Designing a minibinder against carbon monoxide dehydrogenase

The target is a carbon monoxide dehydrogenase from Chloroflexota, possibly just one domain of it.

Target sequence: MKLSGTHKFKATSAQVFTAILTPAVLQAASGANGVEFVNPNTLRVEITTPLPGLKGPYELFLNIVNRQDPSYLELQLTRQGRGGSINALAKISLADEVGGSLLTYDANADLEGTVAIANNPLGQGLVKNSLNGFFKNLEKEIEKAYV

Starting binder, 94 residues: NNPSEENAREFREAAEDFPEEVKKAESLNQLMLLLLFALAHVRELEGDDPESRRNAEDFRRKALDVLKRRIGDPEEAERMFREVFESVERAFRQ

In silico complex, binder last:
């Protein structure tokens, strides 16, 4: 599965970059049960979903594979368990612009098992829409921190 | 390690949870994701034995009924269900 897109933030690139790597902000924006660094470059995310076969709780790991503060980030997402496996790499660019910043992402995901249903055209569209929802939630959380 | 007992539990959980999660869904996208993963999960549990086939068909029938009640247009609910169901079936045949 390959996903790409953009999202405009009112926040600066530095604010968005920090928020993406802040456990409390990620937890609030994603609805995760918990988010914590387990080492300086790895976030553990515990999540429960309403999705049959994937209800959880499950652990996801976000590994910081590369970073250039505050403009570039490569995150690897891994998940193993009931319902299948996820191994994804997201390349994230952030640039300041008038009135805020622009996030650009390009992600590739290898999916196995039940989660691989997301590889079909219907599944890819639904996942992209959910990711857009996450960016909107992230912006709301950043606004709370700077109001 | 008893796959039949686990499958029966999984079918019961899906049947109990799906109506409640449909009520909670806040968008068409969430509804379609919920249906997609529900039908994929049930399809994965469905074996060649009569019990699992019956359980899977019972779930699909009930899920369509739940979807019709959630969506004000029964014909649209049937079209959505068929689209998602056919998508799942294609994935499992490939």
């Amino acid at each position: 599965m390959k996903l790409s897109g953009t999202h405009k933030f009112k926040a600066t690139s530095a604010q968005v970059f920090t928020a993406i790597l802040t456990p409390a902000v990620l937890q609030a924006a994603s609805g995760a049960n918990g988010v914590e660094f387990v080492n300086p470059n790895t976030l553990r995310v515990e999540i429960t979903t309403p999705l049959p076969g994937l209800k959880g709780p499950y652990e996801l790991f976000l590994n910081i594979v590369n970073r250039q503060d505050p403009s570039y980030l490569e995150l690897q997402l891994t998940r193993q368990g009931r319902g299948g496996s996820i191994n994804a790499l997201a390349k994230i660019s952030l640039a300041d612009e008038v009135g805020g910043s622009l996030l650009t992402y390009d992600a590739n995901a290898d999916l196995e098992g039940t989660v691989a249903i997301a590889n079909n055209p219907l599944g890819q569209g639904l996942v992209k829409n959910s990711l857009n929802g996450f960016f909107k939630n992230l912006e709301k959380e950043i606004e709370k921190a700077y109001v | 390690n008893n796959p039949s007992e686990e499958n029966a539990r999984e079918f019961r959980e899906a049947a109990e949870d799906f109506p409640e999660e449909v009520k909670k869904a806040e968008s068409l996208n969430q509804l379609m994701l919920l249906l997609l993963f529900a039908l994929a999960h049930v399809r994965e549990l469905e074996g060649d034995d009569p019990e699992s086939r019956r359980n899977a068909e019972d779930f699909r029938r009930k899920a369509l009924d739940v979807l019709k009640r959630r969506i004000g247009d029964p014909e649209e609910a049937e079209r959505m269900f068929r689209e998602v169901f056919e998508s799942v079936e294609r994935a499992f045949r490939q």

The target's site includes a loop at P50 to L54, nearby R82, and a largely helical stretch from G113 to S130. All structures and binding outcomes here are computed, not measured. Each variant is made from and compared with the reference, the best design so far. Replacements are always in the binder.

1. Problem: Say what E6D with L33F does to the interaction with the target. Solution: Nothing notable is predicted, and the reference stays. In binder helix 2, F33 keeps leucine's contact with target L126 and adds V127, so an aromatic ring seems tolerated here. Position 6, in helix 1, has no steady contact either way.

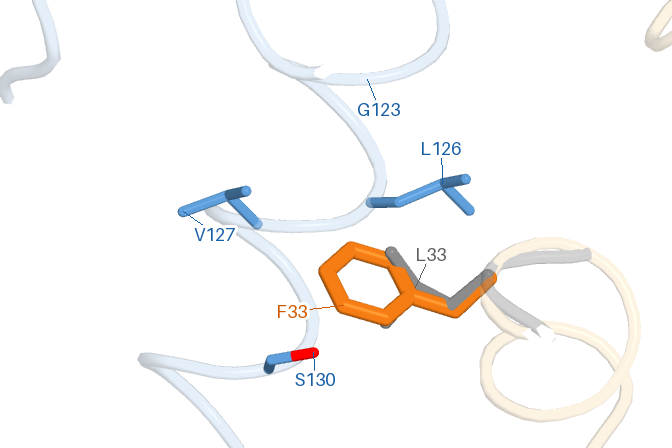
L33F beside target L126 and V127, with the old side chain gray, the new one orange and target residues blue. The close-ups each come from a single predicted structure, whose polar contacts are dashed; the discussion ignores those that don't recur across predictions.

2. Problem: If we swap in H41Y with R90E, does the binder hold the target any differently? Solution: Yes, it is predicted to hold better, and this becomes the reference. In helix 2, histidine touches target P52, while the longer tyrosine also covers G53. Position 90, in helix 4, makes no steady contact. Wider coverage of the loop may help, but neither replacement is tested alone.

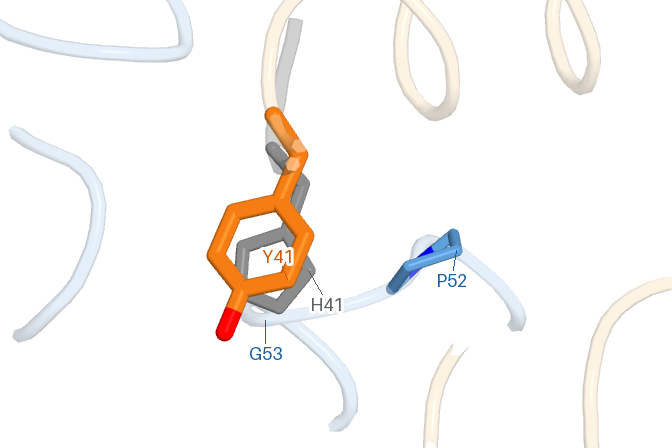
H41Y beside target P52 and G53.

3. Problem: Would L36V with F37S make a stronger or weaker candidate? Solution: Weaker, by prediction, so it is dropped. In helix 2, V36 still meets target I117. However, F37 lies against target L51, L54, V115 and I117, whereas small, polar serine only grazes L51. Uncovering this hydrophobic patch is the likely cost.

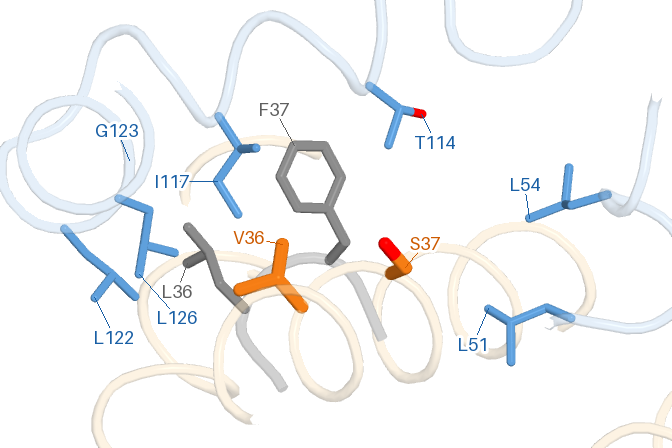
F37S and L36V near target L51, L54 and I117.

4. Problem: Say what N7L does to the interaction. Solution: It tightens the modelled interaction and is carried forward. Neither side chain at this helix 1 position steadily touches the target. Binder D17 trades its salt bridge with target K55 for contacts with P52 and the G53 backbone. Leucine favors helices more than asparagine does, so the benefit may be indirect.

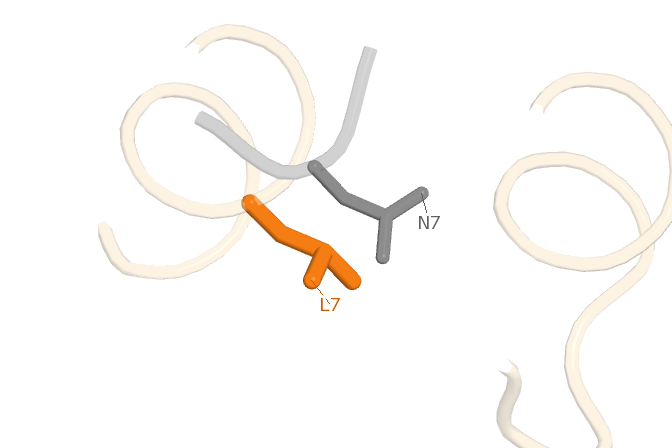
N7L, with no target residue close enough to draw.

5. Problem: With P3S and E76K, does the binder hold on differently? Solution: Yes, its predicted hold weakens, and the reference stays. Positions 3 (helix 1) and 76 (helix 4) lack steady target contacts before and after. Binder D17 returns to target K55, but local contacts do not explain the result.

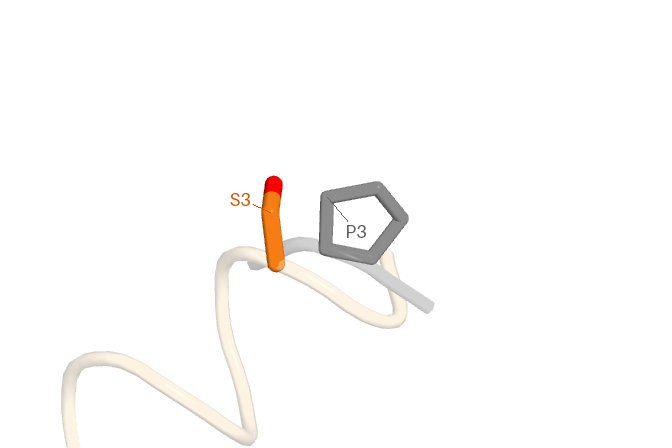
P3S, with no target residue close enough to draw.

6. Problem: Is N29F with S87W a stronger or weaker candidate? Solution: Far weaker in prediction, and it is discarded. In the reference, N29 in helix 2 hydrogen-bonds to target N129, S130 and the L126 backbone, and S87 in helix 4 to N120. The variant cannot be placed reliably on the target. Bulky rings probably disrupt these polar sites, though either could be responsible.

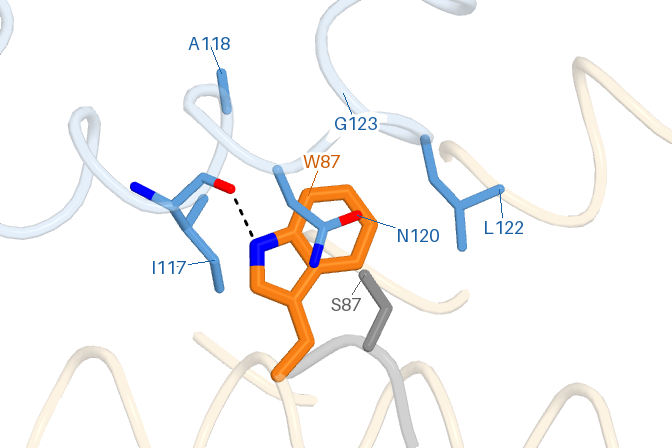
S87W near target N120 and L122.

7. Problem: What does L34Y with S87Q do to the interaction? Solution: It greatly loosens the predicted interaction and is not kept. In helix 2, Y34 extends leucine's contact with target P52 to P50 and L51. Q87 still touches target N120 and L122 but loses serine's hydrogen bonds. Glutamine may be too long for that geometry, or tyrosine may crowd the loop.

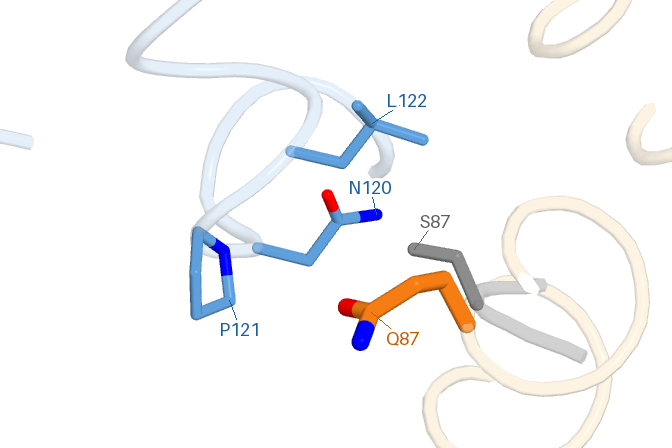
S87Q beside target N120, P121 and L122.

8. Problem: If we swap in E44Y, does the hold change? Solution: Yes, the modelled hold is much weaker, so the reference stays. In helix 2, glutamate rests against target T114 and hydrogen-bonds to it, while tyrosine only brushes it. This lone replacement suggests that a carboxylate suits the threonine far better than a large ring.

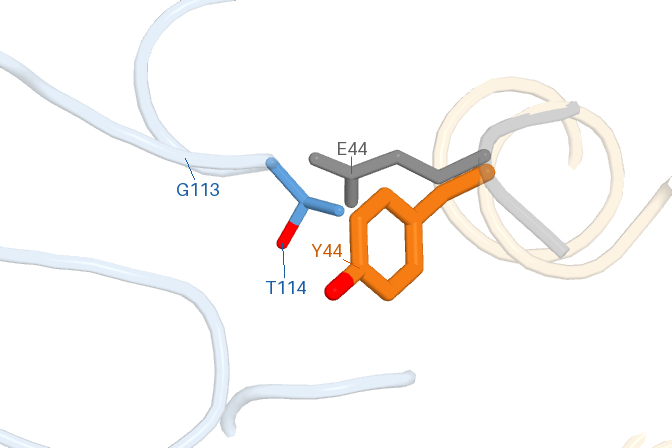
E44Y beside target G113 and T114.

9. Problem: Would E10W with L36F be stronger or weaker? Solution: It is expected to be weaker and is set aside. In helix 1, W10 exchanges glutamate's salt bridge with target R82 for contact and a hydrogen bond with P52. F36 spreads beyond target I117 to N120, L122, G123 and L126, while binder F37 loses target V115. The added bulk apparently fails to repay what is lost.

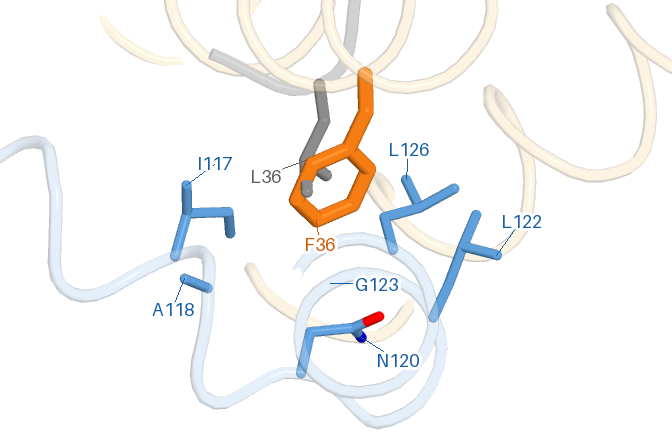
L36F among target I117, N120, L122 and L126.

10. Problem: Say what D17Q with Y41A does to the interaction. Solution: The predicted interaction holds, and the reference is unchanged. In helix 1, Q17 gives up target P52 and G53 and merely skims P50. Y41, which in this reference touches target L54 and hydrogen-bonds to R82, becomes an alanine touching L51. Neither original side chain appears essential.

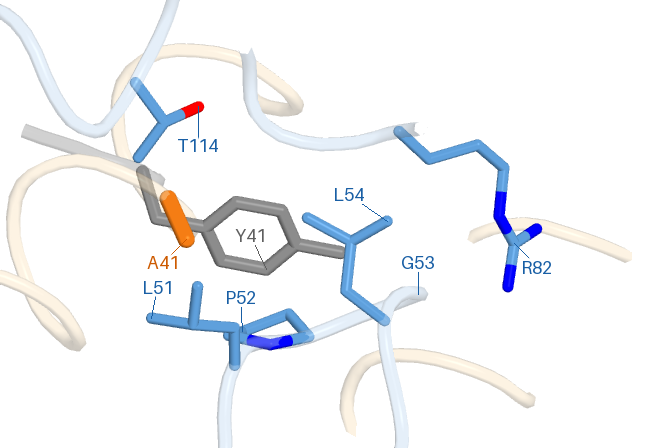
Y41A near target L51, L54 and R82.

11. Problem: Does E44D change how the binder holds on? Solution: Not really, by prediction, so E44 stays. The shorter aspartate loses glutamate's packing against target T114 but keeps the hydrogen bond. Alongside E44Y, this suggests the bonding group matters more than its reach.

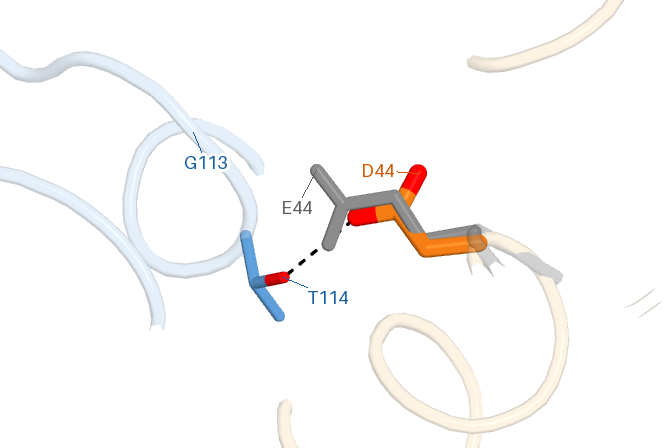
E44D beside target G113 and T114.

12. Problem: Is L36H with E44K a stronger or weaker candidate? Solution: Much weaker as computed, and it is dropped. No reliable bound arrangement emerges. Histidine puts a polar ring where leucine meets hydrophobic target I117, and lysine removes the carboxylate that bonds to target T114. Either could do the damage.

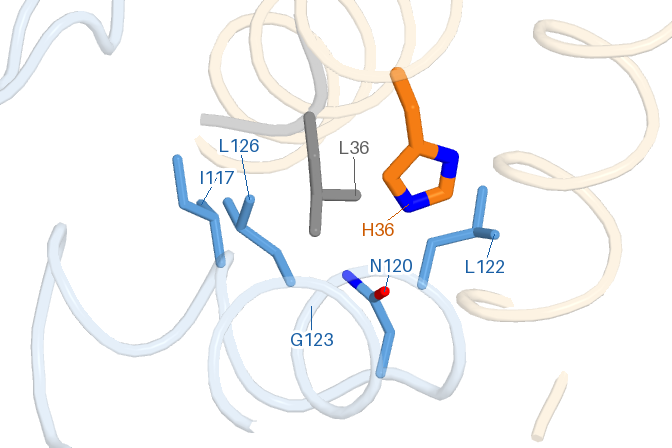
L36H near target I117, L122 and L126.

13. Problem: What does E10P with V84Q do to the interaction? Solution: The modelled interaction loosens sharply, and the reference stays. P10 loses the salt bridge with target R82, and proline may distort helix 1. In helix 4, valine sits against target L122, whereas polar glutamine scarcely reaches it or N120. The binder shifts, and its N29 leaves target L126.

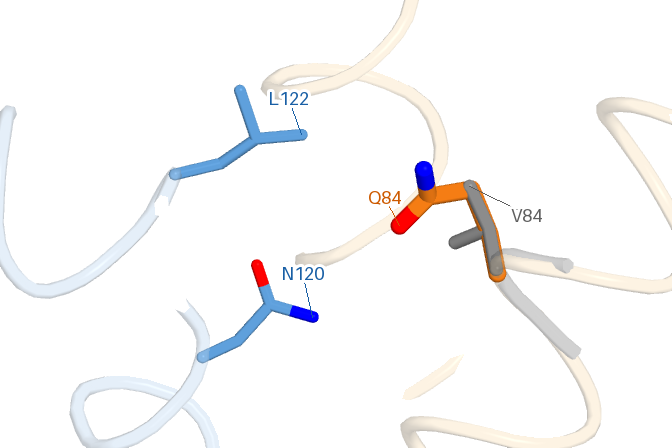
V84Q near target N120 and L122, with the old binder laid onto the new pose.

14. Problem: If we swap in L33M with F37A, does the hold differ? Solution: Yes, it is predicted to be far weaker, so neither is kept. M33 preserves the contact with target L126, but A37 retains only L51, giving up V115 and I117. As with F37S, losing the ring that spans this patch is the likeliest cause.

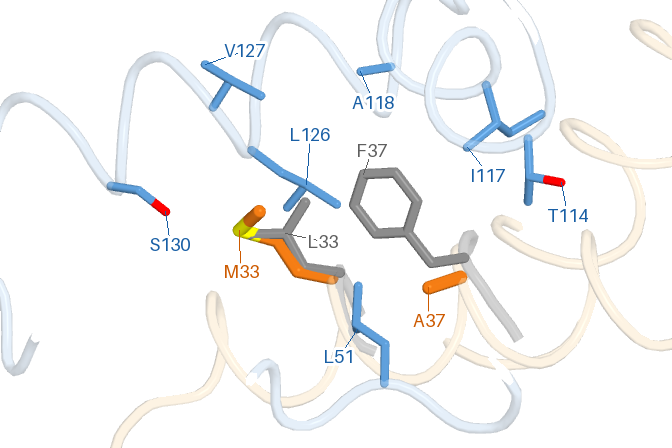
F37A and L33M near target L51, I117 and L126.

15. Problem: Would L36I with Y41E be stronger or weaker? Solution: Far weaker, the prediction says, and it is discarded. I36 adds target L122 and L126 to I117. E41 trades tyrosine's hydrogen bond to target R82 for one to T114, and touches L51, P52 and L54. Since alanine is tolerated at 41, the trouble may be a charge against the hydrophobic loop, or isoleucine's branching, rather than the missing ring.

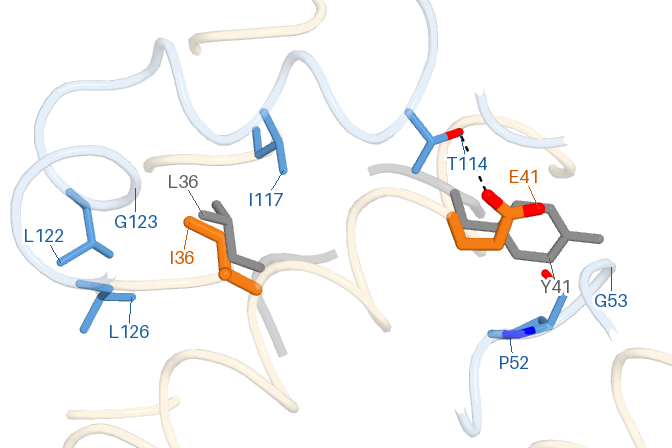
Y41E and L36I near target P52, T114 and I117.

16. Problem: Say what N29D with S87G does to the interaction. Solution: It loosens the predicted interaction greatly and is dropped. D29 still bonds to target N129, but not to S130 or the L126 backbone, plausibly because aspartate lacks asparagine's hydrogen-bond donor. G87 keeps its backbone bond to target N120 but loses the side-chain bond and the L122 contact. Both losses may contribute.

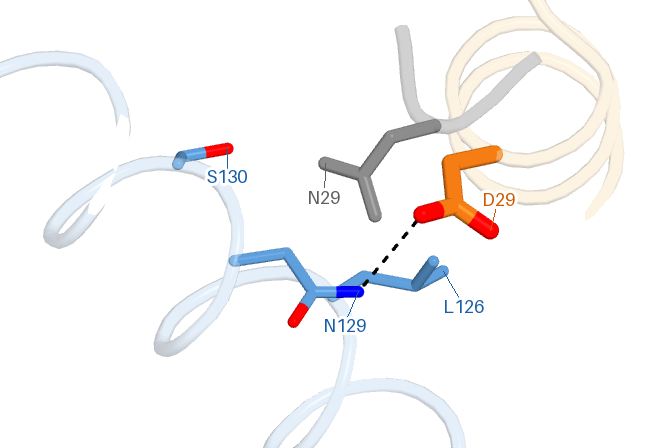
N29D beside target L126, N129 and S130.

17. Problem: With E13M and L28E, does the binder hold on differently? Solution: Yes, its predicted hold improves, and this becomes the reference. Position 13 in helix 1 only grazes target G53, and position 28 in helix 2 has no steady contact, before or after. Binder M32 gains target L122, but the contacts leave the improvement largely unexplained.

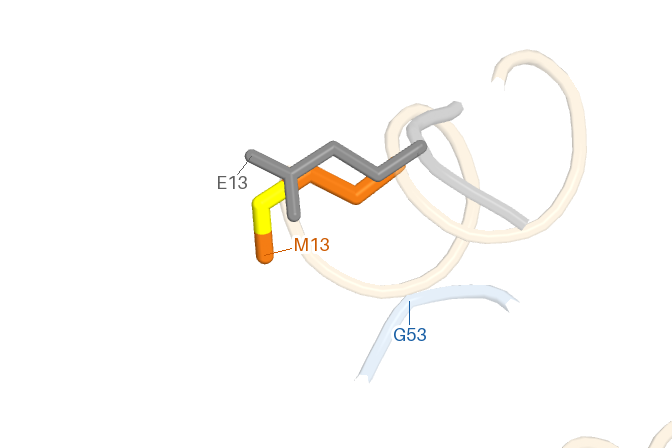
E13M beside target G53.

The best design carries N7L, E13M, L28E, H41Y and R90E. Its modelled interface is confident, and it is predicted to bind far better than the starting binder.

Final sequence: NNPSEELAREFRMAAEDFPEEVKKAESENQLMLLLLFALAYVRELEGDDPESRRNAEDFRRKALDVLKRRIGDPEEAERMFREVFESVEEAFRQ

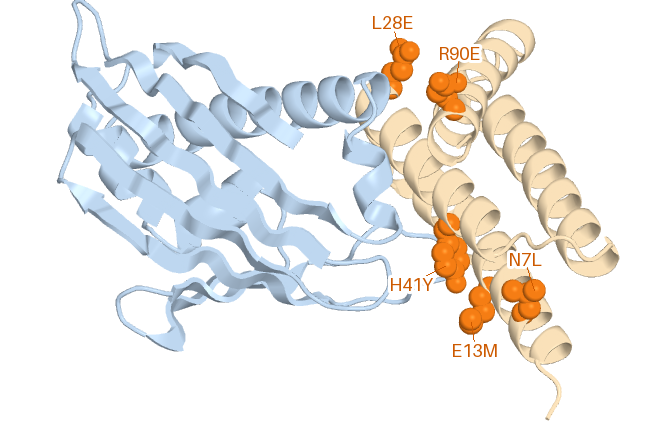
The final complex, with the target pale blue, the binder pale orange and side chains that differ from the start as orange spheres.

The predictions favor a hydrophobic center on the binder: a large ring at 37 bridging target L51, V115 and I117, leucine at 36 against I117, and nonpolar side chains at 32, 33 and 84 over L122 and L126. Around it they favor N29 bonding to target L126, N129 and S130, small polar S87 at N120, a carboxylate at 44 for T114, and E10 opposite R82. Tyrosine at 41 suits the target's P52 loop but appears dispensable.

They disfavor shrinking 37, putting a ring or positive charge at 44, glutamate at 41 or proline at 10, and replacing N29, L36 or S87. Apart from E44Y, these warnings rest on paired replacements, so individual blame is uncertain. Extra contacts alone do not ensure better predicted binding, and positions away from the interface can still matter.